An arginine on a helix of the target, with a long positively charged side chain, stands beside a short strand rich in hydrophobic residues. The target is a type II toxin-antitoxin system RelE/ParE family toxin from Balneolaceae, possibly a single domain of it, and the binder is a nanobody. Every structure and outcome here is computed, and none is measured. Residues are numbered sequentially along each chain, without an antibody numbering scheme.

Target sequence: MKLILFTGAAREDYQEAKKWYSEIDQHLGEHFESSIDHALRRVLENPVQFPIVSGDTRKALVRRFPFSVFYIIDEFNIVITAILHHRRNPKHQNR

Starting nanobody: EVQLVESGGGLVQAGGSLRLSCVASGIDGELLQAAWYRQPPGNERDWVATIVLNVTSYADSVKGRFTVSRDNAKNTLYLQMNSLEPEDTATYYCWDPQRDIWGQGTLVTVSS

That arginine is the target's R11. In the starting model, the binder's CDR1 lies against it and reaches the target's F6, Y14 and K18. CDR2 spans the strand (I4, F6) and a second helix (I36 to R41), while CDR3 meets L5 and R11. Each candidate mutates the current lead, the best design so far, and is compared with it.

Once L32E+Q98Y is introduced, the predicted interaction weakens sharply. The starting binder rests L32 (CDR1) against the target's R11 and Y14 and hydrogen bonds to R11 through Q98 (CDR3), whereas this candidate has no reliable pose. A carboxylate may suit the aromatic surface poorly, or tyrosine may be too bulky, but the two effects cannot be separated.

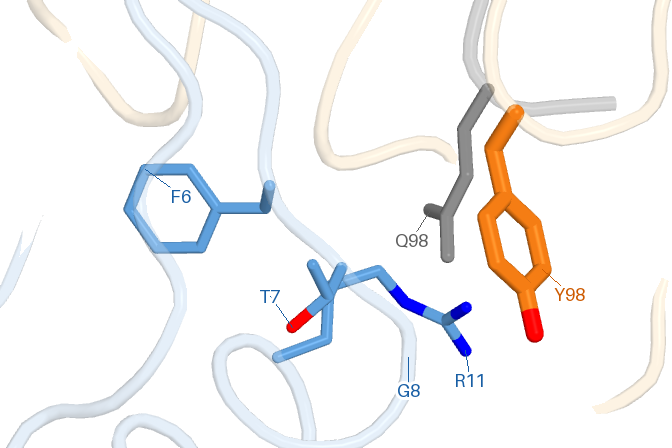
Q98Y near the target's F6, T7, G8 and R11, with the old side chain gray, the new one orange and target residues blue. Each close-up shows one of several predicted models, with close polar atoms joined by dashes; some don't hold up in repeat predictions, and the text doesn't count them.

The L32V+Q98D candidate is set against the starting design, and its predicted binding is superior. The binder's V32 keeps the target's R11 and Y14 and also touches F6 and Q15. Its D98 forms a salt bridge with R11 and a hydrogen bond to the backbone of G8. A compact hydrophobe and a complementary charge both plausibly help, and the pair becomes the current lead.

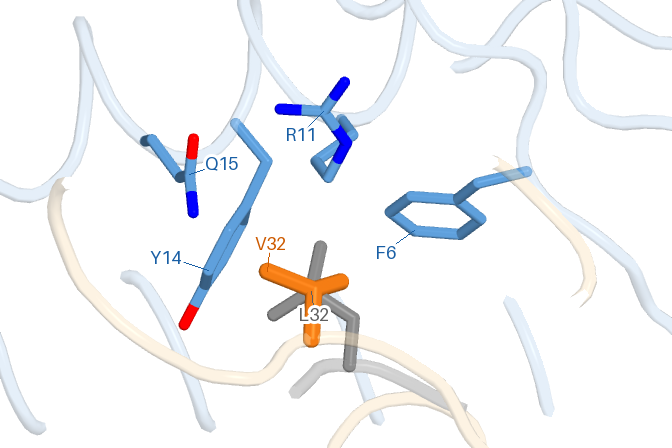
L32V with the target's F6, R11, Y14 and Q15.

Of the current lead and the V55I candidate, neither is predicted to be the better binder. The longer CDR2 side chain keeps the target's L40 and R41 and reaches L44, but the binder's N54 loses a hydrogen bond to the target's D37. These changes may cancel, and the lead stays.

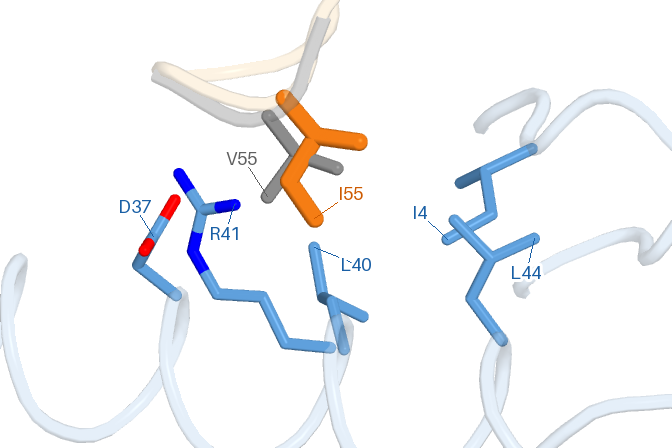
V55I with the target's I4, D37, L40, R41 and L44.

When introduced into this binder, Q33E severely impairs predicted binding. Q33, in CDR1, lies against the target's F6 and hydrogen bonds to its backbone, and with glutamate no dependable pose emerges. Glutamate is nearly the same shape, which points to its charge or the missing amide as the problem.

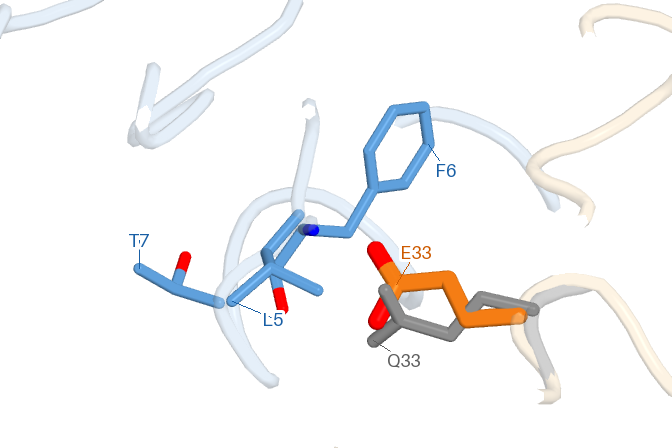
Q33E, overlaid on the earlier design's pose, with the target's L5, F6 and T7.

Swap in E30W+V55I+P97D and the binder ends up much weaker in the prediction. Tryptophan in CDR1 touches the target's K18 and K19 but gives up the salt bridge to K18. Aspartate in CDR3 loses proline's contact with the target's L5, and hydrogen bonds to D37 and G8 disappear too. Since V55I alone is neutral, suspicion falls on the other two mutations.

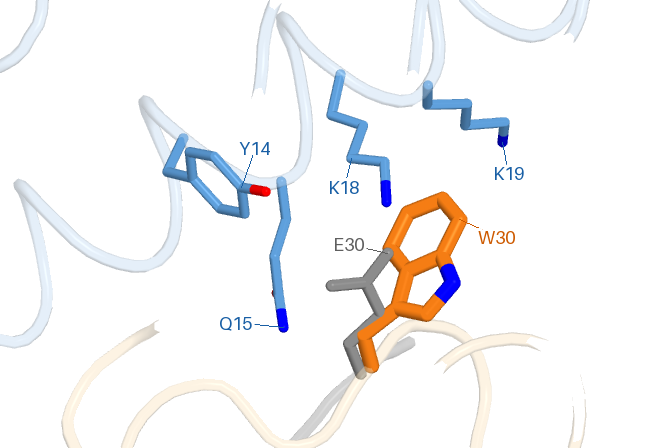
E30W with the target's Y14, Q15, K18 and K19.

With P97A, the modelled association seems to deteriorate badly. Alanine makes no lasting contact where proline meets the target's L5, and the binder's neighbouring D98 loses its hydrogen bond to G8. Proline restricts the backbone, so it may shape CDR3 as well as supply a nonpolar surface.

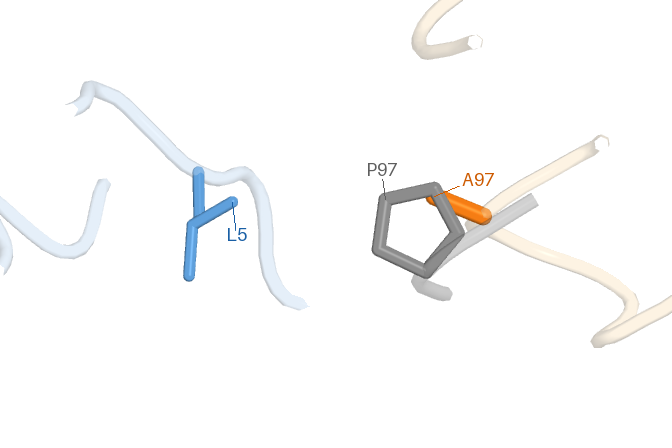
P97A beside the target's L5.

Once G29R+V55I+S57A is introduced, the predicted interaction strengthens. Glycine in CDR1 only grazes the target's Q15, while arginine lies along it and forms a salt bridge with E16, despite K19 nearby. In CDR2, I55 again reaches the target's L44 and A57 just brushes L3, although the hydrogen bonds to D37 go. Arginine is a plausible contributor, but it is not tested alone. All three mutations enter the current lead.

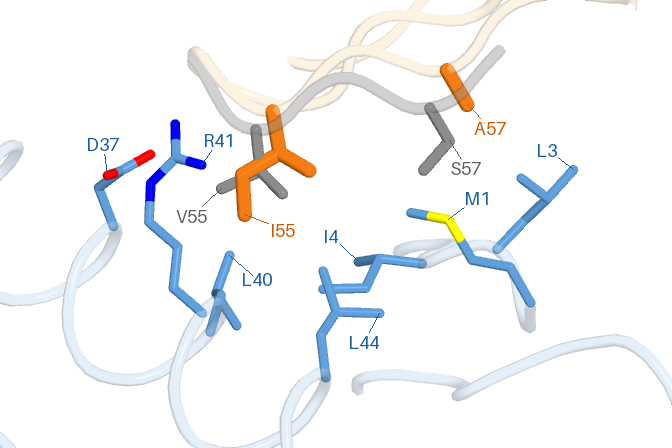
V55I+S57A with the target's M1, L3, I4, D37, L40, R41 and L44.

The A34M+N54R candidate is set against the current lead, and their predicted binding is indistinguishable. Binder position 34 (CDR1) makes no lasting contact either way. In CDR2, R54 turns a hydrogen bond with the target's E33 into a salt bridge and keeps the backbone bond to R41. CDR3 meanwhile loses contact with the target's L5 and G8, perhaps offsetting any gain. The lead is unchanged.

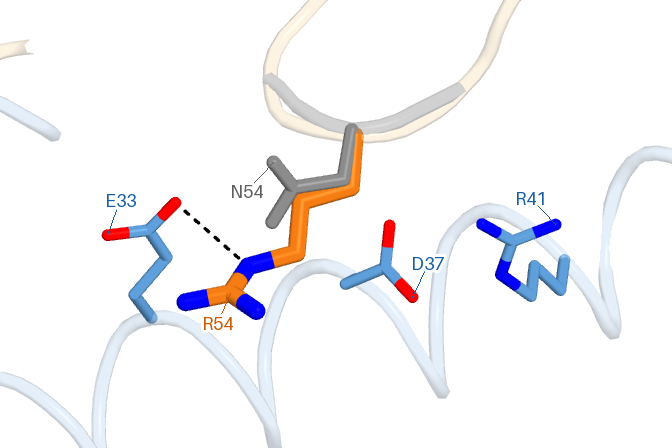
N54R with the target's E33, D37 and R41.

Of the current lead and the Q33G+R99P candidate, the better predicted binder is the lead. Glycine gives up both the packing and the hydrogen bond at the target's F6. Proline in CDR3 removes a positive charge near the target's R11, but the binder's D98 also loses its salt bridge there. Any relief from repulsion appears too small to cover the losses.

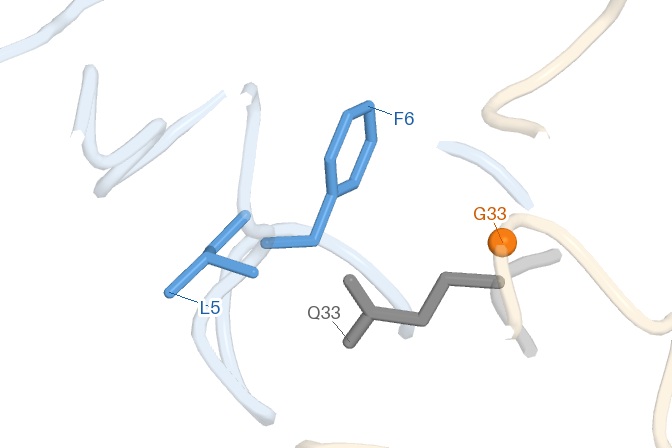
Q33G with the target's L5 and F6.

When introduced together, E30P+N54R+P97A greatly impair predicted binding. These replace the lead's links to the target's K18, E33 and L5, and the candidate has no trustworthy pose. P97A is damaging by itself and could account for much of this.

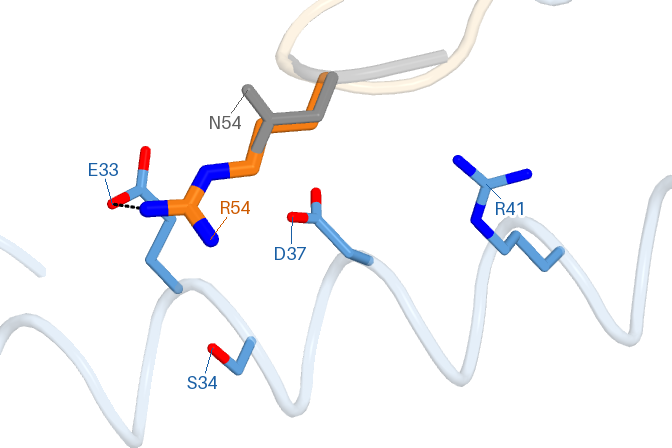
N54R with the target's E33, S34, D37 and R41.

Swap in Q33E+N54R+P97A and the modelled binder ends up far weaker. This time the binder's new glutamate keeps the bond to the F6 backbone and pairs with the target's R11, while R54 pairs with the target's E33. Contacts with the target's L5, G8 and E16 are lost, as is the packing against F6. New salt bridges do not rescue two mutations that each do harm alone.

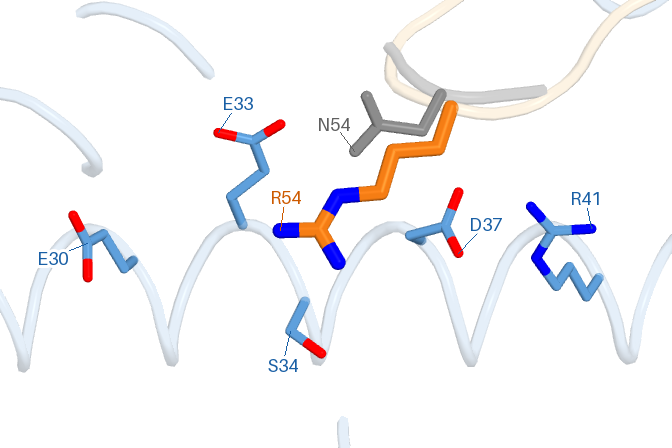
N54R with the target's E30, E33, S34, D37 and R41.

With E30P+N54R, the predicted association seems to hold, and the lead stays. Proline keeps the backbone hydrogen bond to the target's Q15, dropping both the attraction to K18 and an unfavourable approach to the target's E33. R54 pairs with that glutamate, while the binder's framework R70 loses its own bridge to it. Contacts with L5 and G8 fade too, so those losses alone cannot explain the cost of P97A. That mutation is all that separates this candidate from the much poorer E30P+N54R+P97A.

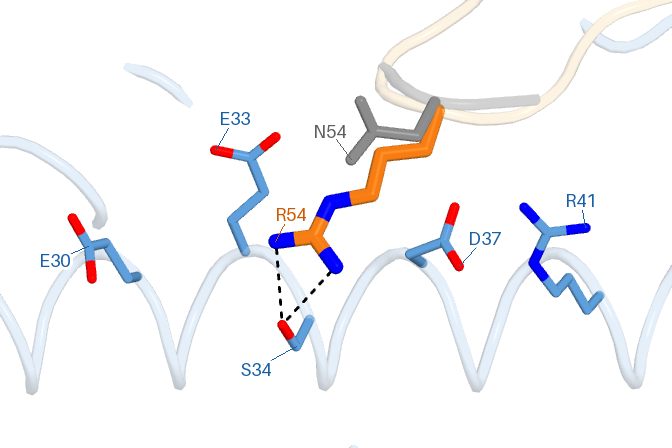
N54R with the target's E30, E33, S34, D37 and R41.

Once L53Y+N54Y is introduced, the predicted interaction weakens drastically. In the lead, the binder's L53 nestles against the target's Y14 and I36, and N54 bonds to E33 and R41. No credible pose remains with the tyrosines. Position 54 accepts a long, flexible arginine, so the trouble may be rigid rings or crowding at 53.

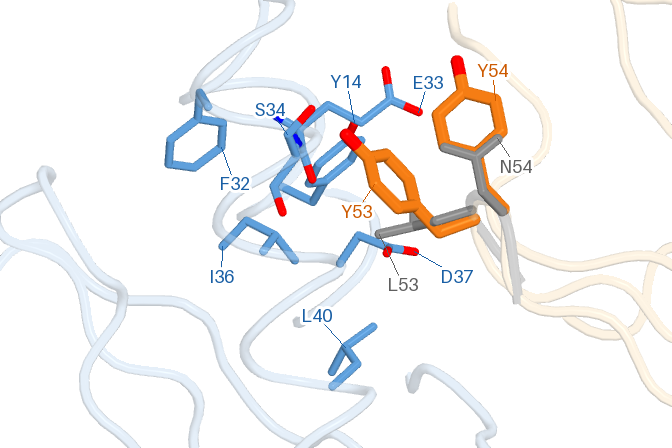
L53Y+N54Y, overlaid on the earlier design's pose, with the target's Y14, F32, E33, S34, I36, D37 and L40.

The D100R candidate is set against the current lead, and its predicted binding is superior. Neither side chain at this CDR3 position holds a contact with the target. The binder's R99 now rests against R11, while R29 loses its bridge to E16 and D98 its bond to G8. The contacts do not explain the gain, which may come indirectly through loop shape or overall charge. D100R joins the current lead.

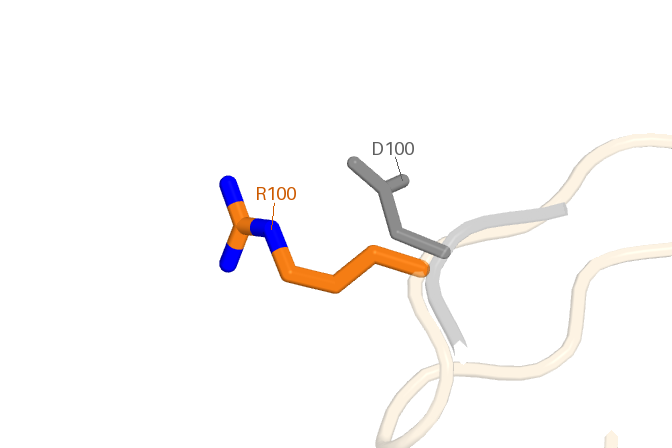
D100R, with no target residue close enough to draw.

Of the current lead and the R29Q+P97L candidate, the lead is expected to bind better. Glutamine keeps the contact with the target's Q15 and adds a hydrogen bond to R11, but leucine only skims L5. Packing at the target's K18 and L3 is lost, as is R99's against R11. Hydrophobicity alone may not substitute for proline, though R29Q could share the blame.

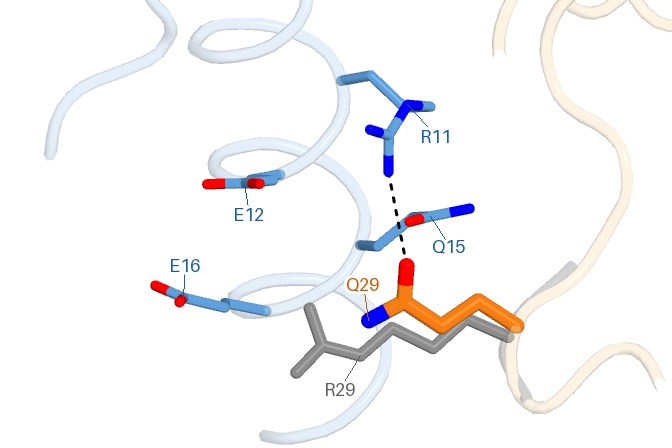
R29Q with the target's R11, E12, Q15 and E16.

When introduced into this binder, Q33K severely impairs predicted binding. The lead's hold on the target's F6 gives way to a model with no settled pose. Both charges have now done badly here as single mutations, which suggests a preference for the neutral amide.

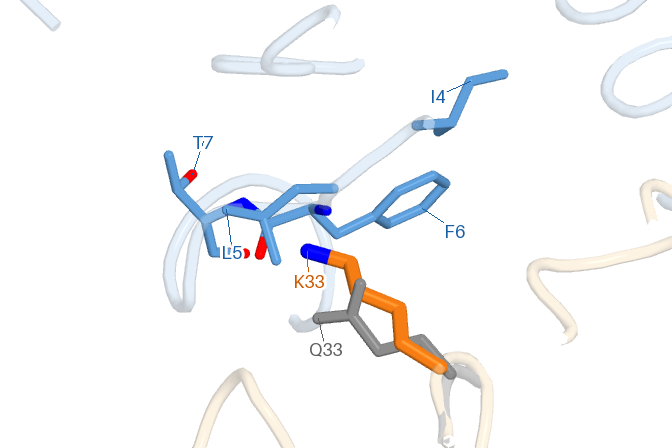
Q33K, overlaid on the earlier design's pose, with the target's I4, L5, F6 and T7.

Swap in E30P+Q33E+P97A and the binder is predicted to end up much weaker. The side chains that meet the target's K18, F6 and L5 all change, and no convincing pose is found. That fits the separate results for Q33E and P97A and says little about E30P.

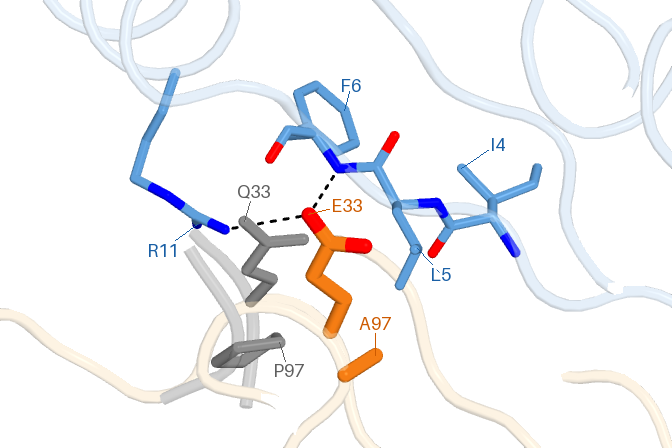
Q33E+P97A with the target's I4, L5, F6 and R11.

With N54R+P97A, the modelled association seems to deteriorate. R54 pairs with the target's E33 and hydrogen bonds to S34, while A97 trades packing on L5 for a backbone bond to R11. The binder's Q33 shifts its packing from F6 to L5. Given the earlier candidates, losing proline is the likelier cause, and the lead stays.

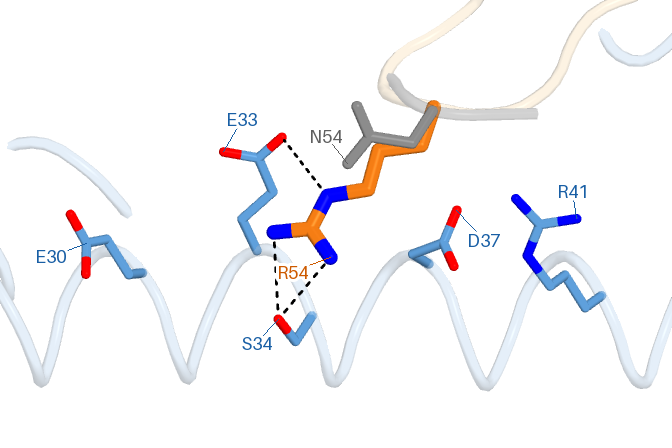
N54R with the target's E30, E33, S34, D37 and R41.

The best design overall carries G29R+L32V+V55I+S57A+Q98D+D100R. It has a confidently modelled interface and is predicted to bind far better than the start.

Final nanobody: EVQLVESGGGLVQAGGSLRLSCVASGIDRELVQAAWYRQPPGNERDWVATIVLNITAYADSVKGRFTVSRDNAKNTLYLQMNSLEPEDTATYYCWDPDRRIWGQGTLVTVSS

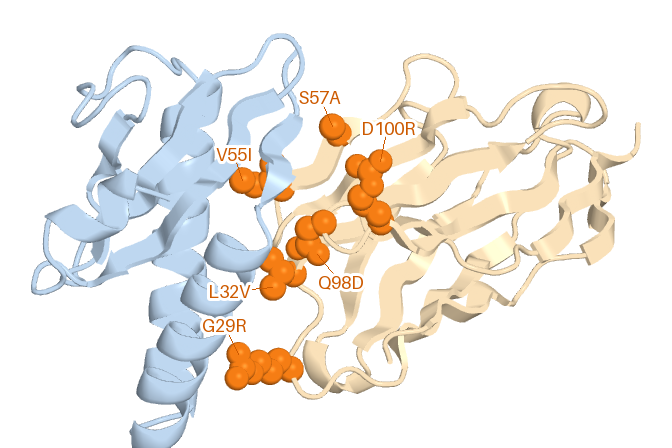
The whole final complex, with the target pale blue, the binder pale orange and side chains that differ from the start as orange spheres.

For this target, the predictions most clearly favor glutamine at binder position 33, bonding to the backbone of the target's F6, and proline at 97, beside L5. Around the target's R11, they favor a small hydrophobe at 32 together with aspartate at 98. Aliphatic side chains at 52, 53 and 55 cover the nonpolar surface running from the target's I4, F6 and Y14 to I36, L40 and L44.

The polar edge looks more forgiving. Binder E30 pairs with the target's K18, but proline is tolerated there alongside N54R, and asparagine or arginine at 54 can meet the target's E33. Arginine is favored at 100 for unclear reasons, and at 29 only as part of a group. The predictions argue against a charge at 33, replacing P97, and the combinations L53Y+N54Y and L32E+Q98Y. They also caution against judging a mutation by a new salt bridge alone, since several candidates gain one without any improvement in predicted binding.